The target surface covered by this binder is largely nonpolar, with valine, leucine, phenylalanine and proline on strands and loops, alongside a helix that presents tryptophan, lysine and arginine. It belongs to an SRPBCC family protein from Actinomycetes, and the binder is a helical minibinder of 88 residues.

Target sequence: MPRLDLRVDVAAPAATTGAALTDWARQGEWMLATTVRVTSGDGASVGSGLEAFTGVGPLGFTDTMRITAWEPPARCAVAHTGRLVRGTGEFVVVPRGDARSELVWSEDIALPLNLAFAPGVKWSLRRFATFAREYHA

Starting binder: SPPKTARQILPKLRRTADALAEGWADDGDDDADEPEPTLASVLEVAYTIIKENGGKGLVSVRTLAEVVALATPDERAAYDEAVRRVDQ

The predicted pose of the binder on its target:
């Protein structure tokens, strides 16, 4: 039952925040040491596959995912399908008026991994707030 | 190949740690101060990942140990403390 829940306020409308969040190919511009690619489907529908690599050269790990809910701009959920990272993740975008929003990032994976990832994810969400504020699709 | 050696990995990890530290400033929204990220923090994450993955994959305890051996004595000491915490 351990769960990582992190929130960040974003000075952008929910539609902009959702679009920025799910622009997988650009995730490396804000997510620490991470690149993401679409491995099957279109990356914008239930059943699409994603692969993230986080690390520096051989010192890293792969996180494979499948989209299990796709409700833009408000919600995207994934299943983590790899050997190391298994469980679920969810991104929820909450409107906070017409020009602002809040991203809620939830990960339900093994507790030691949640604890290890939390500082890096917290840092990355602060960068996401800047990235999303300036995002142009 | 040679680009994967510990001598080439360590500078990249230092740049990662430096980037984290540069972006760590808090404006008072946190309930408690978290320590600034350091090279030891990044190495601790790597250790935790390897431990949870049973040592499988391209990353190994041996590779991590080689990187740590090139760190400063203070960085190695901080890493050793972090490993003790993780192993408890």
């Amino acid at each position: 039952m351990p769960r990582l829940d992190l929130r960040v306020d974003v000075a952008a409308p929910a539609a902009t925040t959702g679009a920025a969040l799910t622009d997988w190919a650009r995730q490396g511009e804000w997510m620490l040491a991470t690149t993401v690619r679409v491995t099957s489907g279109d990356g914008a529908s239930v059943g699409s596959g994603l692969e993230a690599f986080t690390g520096v050269g051989p010192l890293g790990f792969t996180d494979t995912m499948r989209i299990t809910a796709w409700e833009p701009p408000a919600r995207c959920a994934v299943a983590h399908t790899g050997r190391l990272v298994r469980g679920t993740g969810e991104f929820v975008v909450v409107p906070r008026g017409d020009a602002r929003s809040e991203l809620v990032w939830s990960e339900d994976i093994a507790l030691p991994l949640n604890l290890a990832f939390a500082p890096g994810v917290k840092w990355s969400l602060r960068r996401f707030a800047t990235f999303a504020r300036e995002y142009h699709a | 190949s040679p680009p994967k050696t510990a001598r080439q990995i360590l500078p990249k990890l230092r740049r990662t740690a430096d980037a984290l530290a540069e972006g760590w400033a808090d404006d008072g929204d946190d309930d408690a101060d978290e320590p600034e990220p350091t090279l030891a923090s990044v190495l601790e994450v790597a250790y935790t990942i390897i431990k949870e993955n049973g040592g499988k994959g391209l990353v190994s305890v041996r590779t991590l140990a080689e990187v740590v051996a090139l760190a400063t004595p203070d960085e190695r000491a901080a890493y050793d403390e972090a490993v003790r915490r993780v192993d408890q």

All structures and binding effects here are computed, and only experiments could confirm them. Each mutant is made from the running best, initially the starting binder, and compared with it.

Q: Glu52, in the binder's second helix, rests against target Pro112 and Leu113. Is the design a worse binder after changing glutamate 52 to aspartate?

A: Yes, it is predicted to bind worse, and glutamate stays. No reliable bound arrangement emerges for the mutant. Aspartate keeps the charge but is one methylene shorter, so reach may matter here.

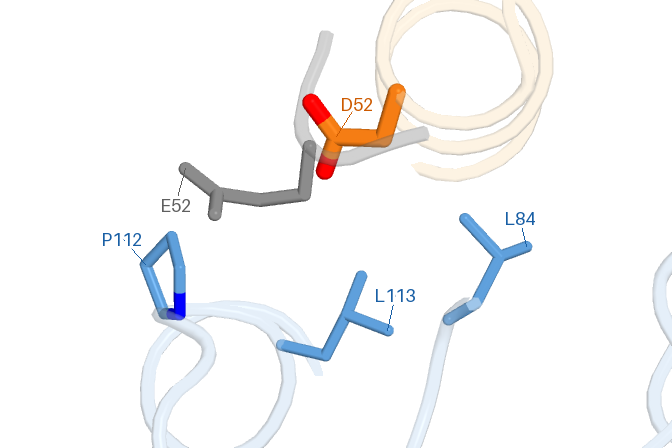
Glutamate 52 to aspartate, with the old side chain in gray, the new one in orange, and target Leu84, Pro112 and Leu113 in blue. Each close-up shows one of several predicted models, with close polar atoms joined by dashes; only those that persist from model to model count as bonds in the text.

Q: Val59, in the binder's third helix, touches target Pro58 and Leu59, and its backbone hydrogen-bonds to that of Pro58. Up, down, or flat: binding after valine 59 to arginine?

A: Down, in the prediction, so valine stays. The mutant cannot be placed on the target with confidence. A long, charged side chain probably suits this nonpolar patch poorly.

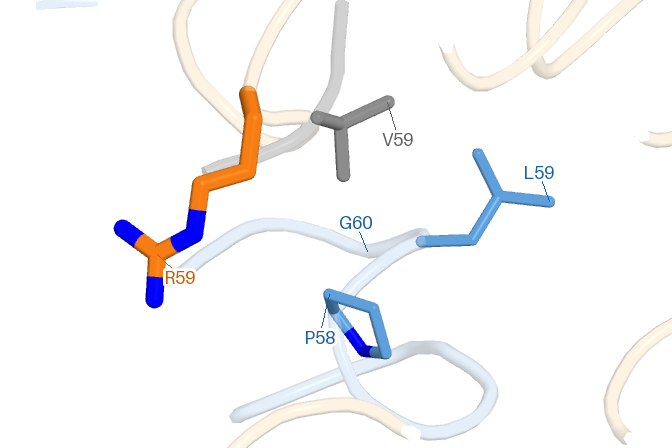
Valine 59 to arginine, laid onto the earlier design's pose beside target Pro58, Leu59 and Gly60.

Q: Asp31, in a binder loop, has no consistent contact with the target. Is the aspartate 31 to phenylalanine mutant expected to keep, gain or lose binding?

A: It is expected to gain a great deal, and it becomes the running best. Phe31 lies against target Ala118, Pro119 and Lys122. Binder Ala19, Glu22 and Trp24 also pick up target Leu32, Trp123 and Pro119, respectively. Binder Asn53 leaves target Leu84, and binder Lys56 is no longer near the like charge of target Arg83. In this sequence context, trading a charge for a ring may help the first helix settle against the target.

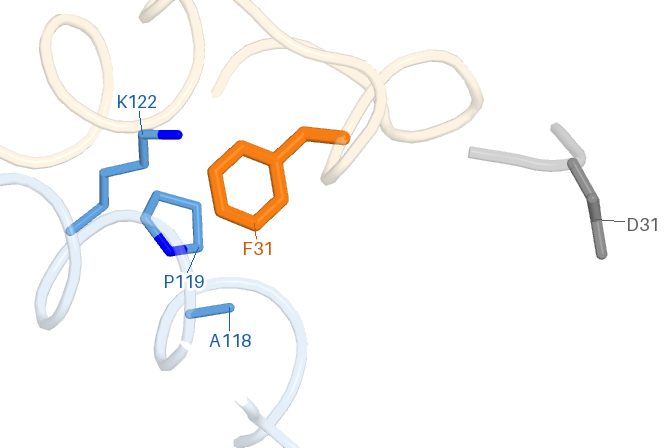
Aspartate 31 to phenylalanine beside target Ala118, Pro119 and Lys122, with the old binder laid onto the new pose.

Q: Binder Pro2 is a loop residue with no regular partner, while Ile9, in the first helix, meets target Val56 and Pro58. What's the binding verdict on proline 2 to isoleucine together with isoleucine 9 to methionine?

A: Unfavorable: predicted binding is weaker, and neither mutation is kept. Ile2 finds no partner either, and Met9 contacts target Leu59 instead. Among other shifts, binder Glu52 loses a backbone hydrogen bond to target Arg83, and binder Thr63 leaves target Pro58. Branched isoleucine may fit position 9 better, but the two effects cannot be separated.

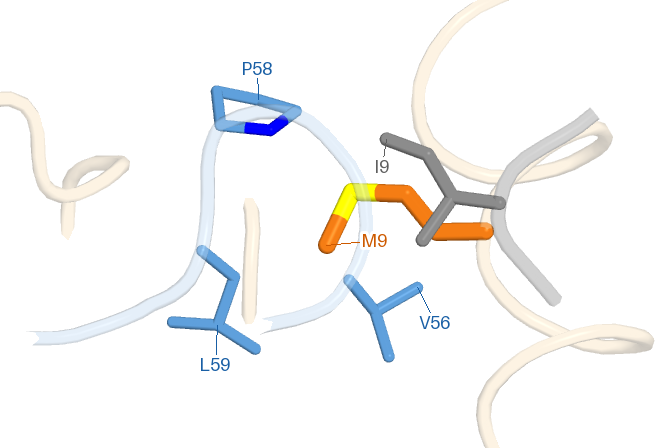
Isoleucine 9 to methionine, with target Val56, Pro58 and Leu59.

Q: Asp27, in the binder's first helix, makes a backbone hydrogen bond to target Lys122. Does binding survive aspartate 27 to glycine intact?

A: Yes, and it is predicted to improve greatly, making this the running best. Gly27 only grazes target Lys122, so the contacts do not explain the gain. Glycine might let the chain turn more easily out of the helix.

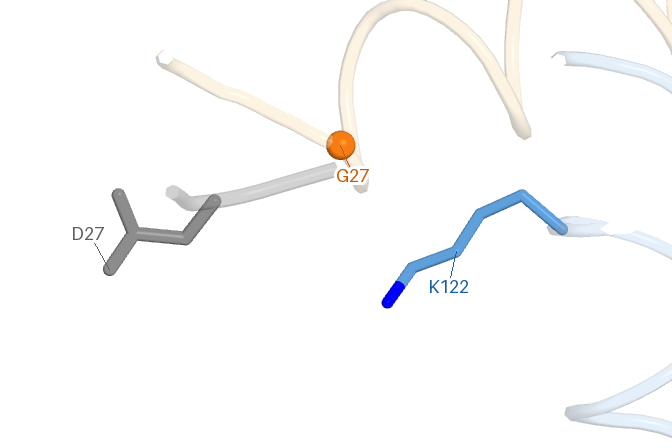
Aspartate 27 to glycine near target Lys122, with the old binder laid onto the new pose.

Q: Lys4, in the binder's opening loop, has no lasting hold on the target. If we changed lysine 4 to leucine, would binding suffer?

A: No, computed binding holds about steady, and the running best is unchanged. Leu4 brushes target Val56 and Gly57, while binder Pro3 loses Gly57 and binder Ile9 loses target Pro58. Small gains and losses may cancel.

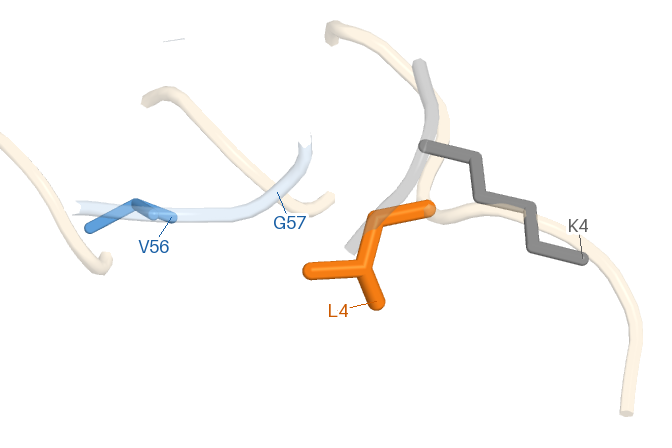
Lysine 4 to leucine, with target Val56 and Gly57.

Q: Gly23, in the binder's first helix, lightly touches target Pro119, Lys122 and Trp123. Is the design a worse binder after glycine 23 to isoleucine?

A: Yes, it is predicted to bind far worse, and glycine stays. No trustworthy model of the complex results. The helix passes close to the target here, and a branched side chain probably lacks room.

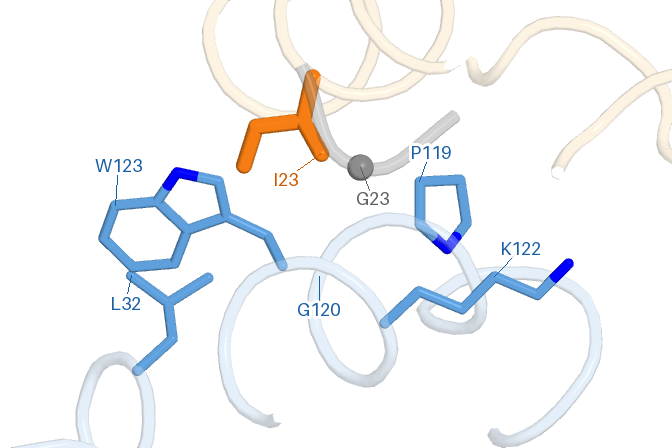
Glycine 23 to isoleucine among target Leu32, Pro119, Gly120, Lys122 and Trp123.

Q: Asp26, in the binder's first helix, leans on target Lys122 and forms a salt bridge with Arg126, while binder Pro37, in a loop, makes no stable contact. Up, down, or flat: binding after aspartate 26 to tryptophan plus proline 37 to asparagine?

A: Sharply down, as modelled, and both are dropped. Trp26 lies against target Trp123 and Arg126 without the salt bridge, and Asn37 has no partner. Binder Ser60 and Leu64 lose their links to target Pro58 and Leu59. Losing the charge pair is a plausible cost, though replacing the rigid proline could also contribute.

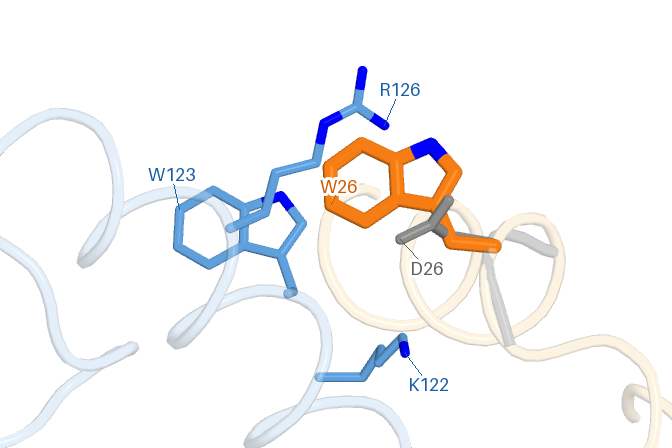
Aspartate 26 to tryptophan, with target Lys122, Trp123 and Arg126.

Q: Leu13, in the binder's first helix, sits against target Val56. Would you expect the leucine 13 to aspartate mutant to keep, gain or lose binding?

A: It is predicted to lose heavily, so leucine stays. The mutant has no dependable position on the target. A carboxylate beside valine would likely shed water without gaining a polar partner.

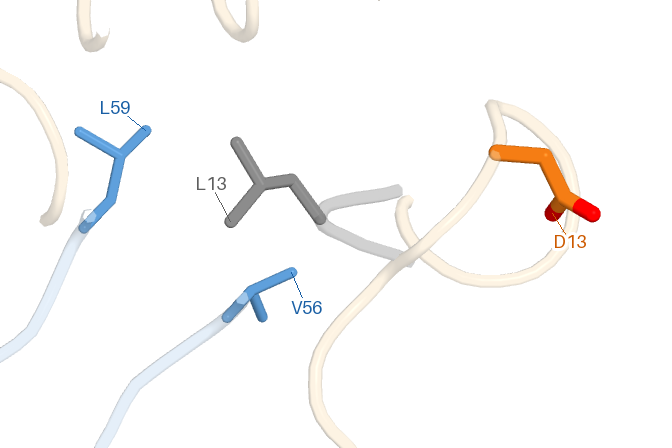
Leucine 13 to aspartate, laid onto the earlier design's pose beside target Val56 and Leu59.

Q: Binder Gly57, in a loop, has no regular contact, and binder Ser60, in the third helix, hydrogen-bonds to the backbone of target Pro58. What's the verdict on glycine 57 to aspartate with serine 60 to alanine?

A: Favorable: predicted binding is stronger, and both join the running best. Asp57 just reaches target Pro58, and Ala60 skims Pro58 and Leu59. Binder Leu20 trades target Pro119 for Ala116, which binder Pro37 also meets, and binder Asp26 now nestles against target Arg126. Alanine favors helices and aspartate can cap their starts, so a steadier third helix may outweigh the lost hydrogen bond. Neither mutation can be credited alone.

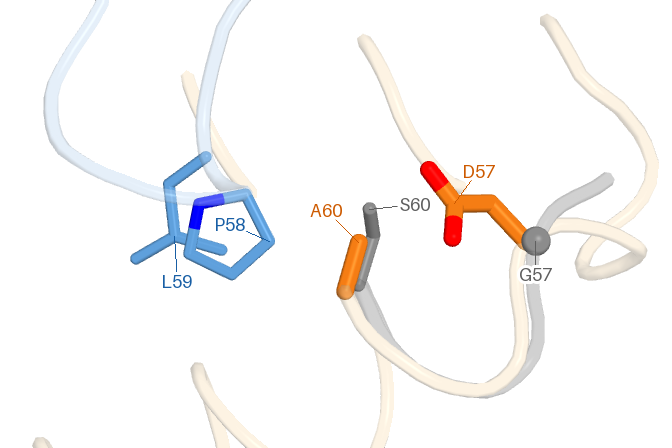
Serine 60 to alanine and glycine 57 to aspartate, with target Pro58 and Leu59.

Q: The binder's loop residue Phe31 covers target Ala118, Pro119 and Lys122. Does binding survive the reversal, phenylalanine 31 to aspartate, intact?

A: Yes, it is predicted to stay about the same, and the running best retains phenylalanine. Asp31 makes only glancing contact with target Pro119 and Lys122, and binder Asp26, Pro37 and Ser41 lose some packing. The contacts do not explain why this costs so little. Perhaps the mutations adopted since, including nearby Gly27, make the ring dispensable.

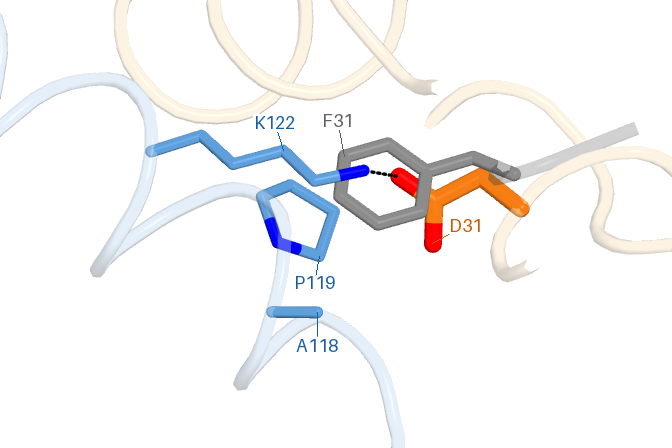
Phenylalanine 31 to aspartate, with target Ala118, Pro119 and Lys122.

Q: Lys12, in the binder's first helix, lies along target Val56. Would binding suffer on changing lysine 12 to phenylalanine?

A: No, it is expected to hold roughly steady, and lysine stays. Phe12 touches target Ala33 as well as Val56, but binder Ile9 loses target Pro58. Either a ring or lysine's hydrocarbon stem seems adequate here.

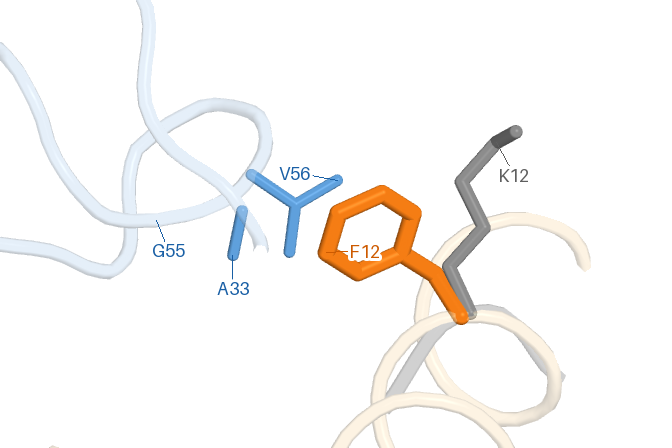
Lysine 12 to phenylalanine, with target Ala33, Gly55 and Val56.

Q: Pro3, in the binder's opening loop, touches target Gly57, and binder Gly23 grazes target Pro119, Lys122 and Trp123. Does the design bind worse than the running best after proline 3 to lysine and glycine 23 to alanine?

A: Yes, far worse by prediction, and neither is kept. Lys3 makes no consistent contact. Ala23 presses on target Pro119 and Trp123, while binder Glu22 loses its hydrogen bond and packing with that tryptophan. Contacts around target Pro58 and Leu59 also rearrange. The added methyl may nudge the helix, though either mutation could be responsible.

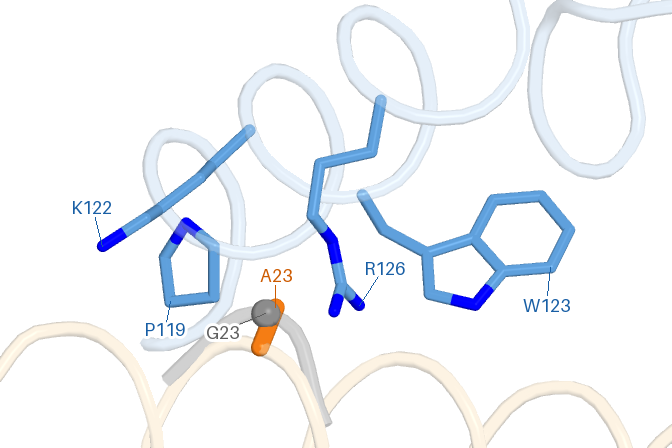
Glycine 23 to alanine, with target Pro119, Lys122, Trp123 and Arg126.

Q: Binder Asp26 rests on target Lys122 and Arg126, forming a salt bridge with the arginine. Up, down, or flat: binding after aspartate 26 to glutamate?

A: Essentially flat, as computed, so aspartate stays. Glu26 keeps the same partners and the salt bridge, suggesting that charge matters more here than exact length.

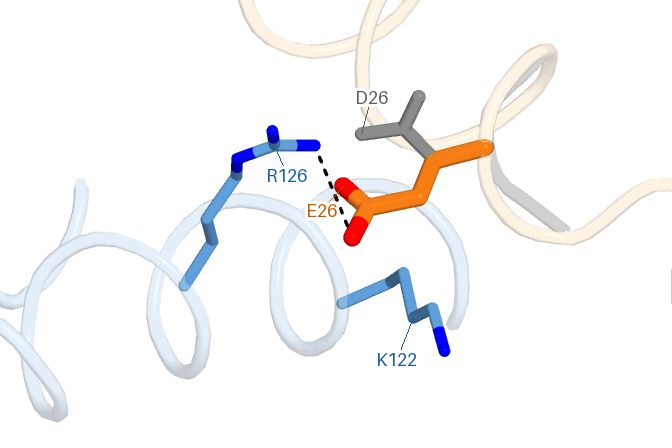
Aspartate 26 to glutamate, with target Lys122 and Arg126.

Q: Arg15, in the binder's first helix, has no regular partner on the target. Should the arginine 15 to lysine mutant keep, gain or lose binding?

A: It is expected to keep it, and the running best stands. Lys15 is likewise unengaged, and a swap that preserves charge outside the interface probably disturbs little.

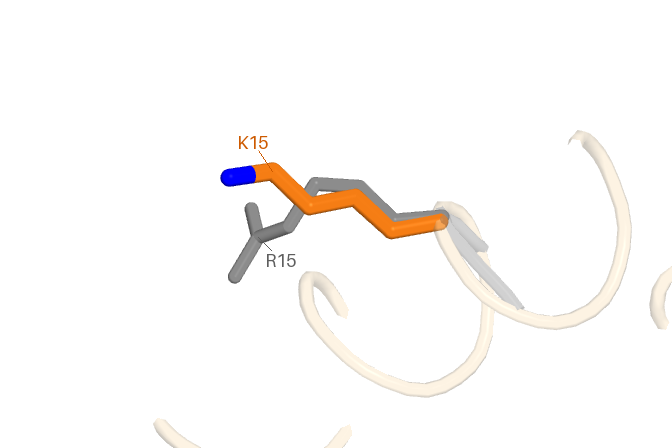
Arginine 15 to lysine, with no target residue near enough to draw.

Q: Binder Gly23 makes only light contact with target Pro119, Lys122 and Trp123. What's the binding verdict on glycine 23 to tyrosine?

A: Unfavorable: modelled binding is far weaker, and glycine stays. Tyr23 reaches target Arg126 and Arg127 and hydrogen-bonds to the latter. However, binder Glu22 loses its hold on target Trp123, and binder Leu20 leaves target Ala116. Making room for the ring seems to cost more than its contacts repay.

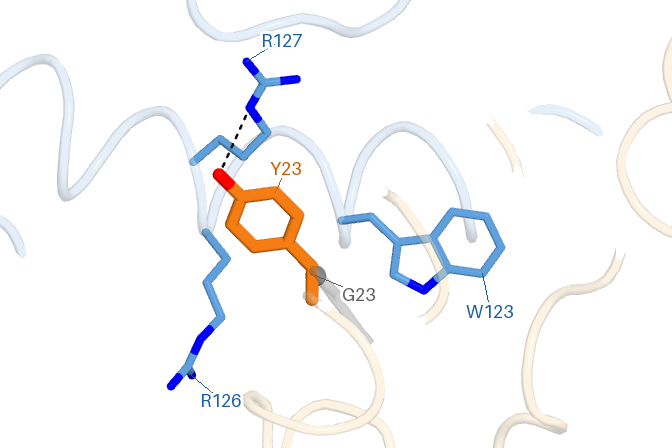
Glycine 23 to tyrosine beside target Trp123, Arg126 and Arg127, with the old binder laid onto the new pose.

Q: Leu20, in the binder's first helix, fits against target Leu32 and Ala116. Does binding survive leucine 20 to lysine intact?

A: No, it is predicted to weaken greatly, so leucine stays. Lys20 finds no stable partner and the binder shifts, taking its Thr16 and Ala19 off target Leu32 and its Ile9 off target Pro58. The leucine probably serves as a nonpolar anchor that a charged residue cannot replace.

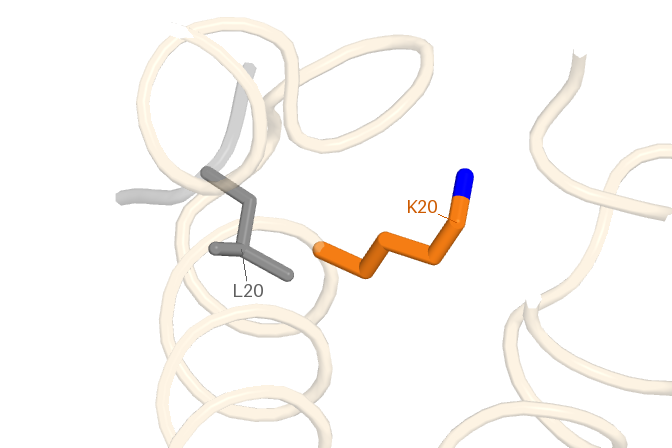
Leucine 20 to lysine, with the old binder laid onto the new pose and no target residue near enough to draw.

Q: Ala19, in the binder's first helix, is tucked against target Leu32 and Trp123. If we changed alanine 19 to proline, would binding suffer?

A: Yes, predicted binding suffers badly, and alanine stays. Where the mutant would sit is uncertain. Proline lacks the backbone amide hydrogen that a helix relies on, so it likely distorts this stretch.

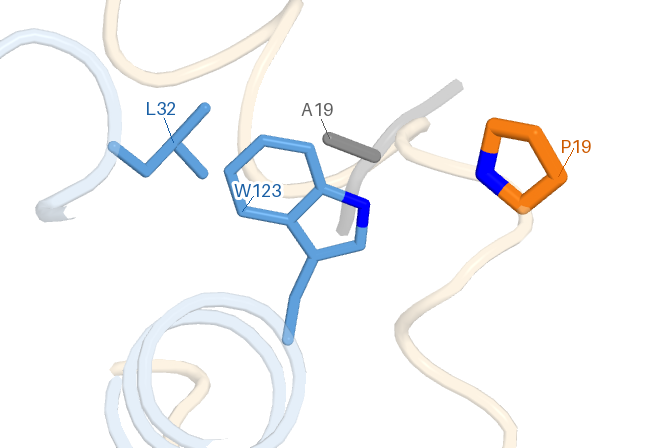
Alanine 19 to proline, laid onto the earlier design's pose beside target Leu32 and Trp123.

Q: Binder Gly23 still skims target Pro119, Lys122 and Trp123. Is the design a worse binder after glycine 23 to alanine on its own?

A: Yes, it is predicted to bind worse, and glycine stays. Ala23 again meets target Pro119 and Trp123, and binder Glu22 again loses Trp123. Binder Leu20 gains target Pro119, but binder Asp26 leaves target Lys122. Even a methyl group appears to crowd this spot. The larger predicted loss alongside proline 3 to lysine suggests that mutation adds its own cost.

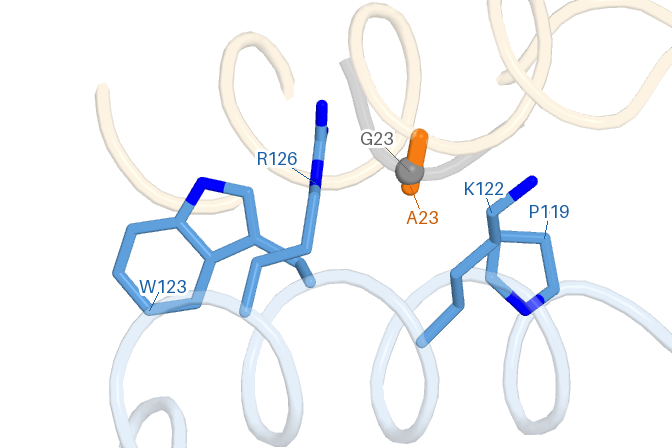
Glycine 23 to alanine beside target Pro119, Lys122, Trp123 and Arg126.

The best design overall carries aspartate 27 to glycine, aspartate 31 to phenylalanine, glycine 57 to aspartate and serine 60 to alanine. It is predicted to bind far better than the start, with a confidently modelled interface.

Final binder: SPPKTARQILPKLRRTADALAEGWADGGDDFADEPEPTLASVLEVAYTIIKENGGKDLVAVRTLAEVVALATPDERAAYDEAVRRVDQ

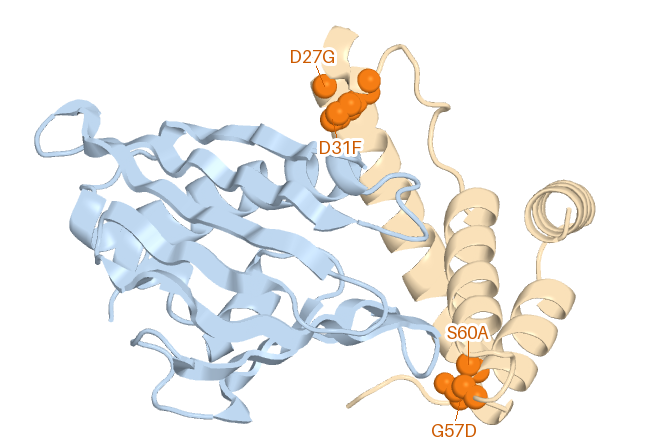
The whole final complex, with the target in pale blue, the binder in pale orange, and side chains that differ from the start as orange spheres.

Against this target, the predictions favor an unbroken first helix with a nonpolar face: binder Leu13 on target Val56, Ala19 on target Leu32 and Trp123, and Leu20 on target Leu32 and Ala116. They favor glycine at binder position 23, which seems to let neighboring Glu22 reach target Trp123, and accept either acidic residue at 26 opposite target Arg126. Farther along the binder, they prefer glutamate to aspartate at 52 and valine to arginine at 59.

Binder Gly27 is also favored, as are Asp57 and Ala60 taken together. Phe31 helps greatly in one context but is dispensable in another, and positions 4, 12 and 15 tolerate the substitutions tried. The predictions argue against putting charges on the target's nonpolar patches, proline within the first helix, or anything larger than glycine at binder position 23.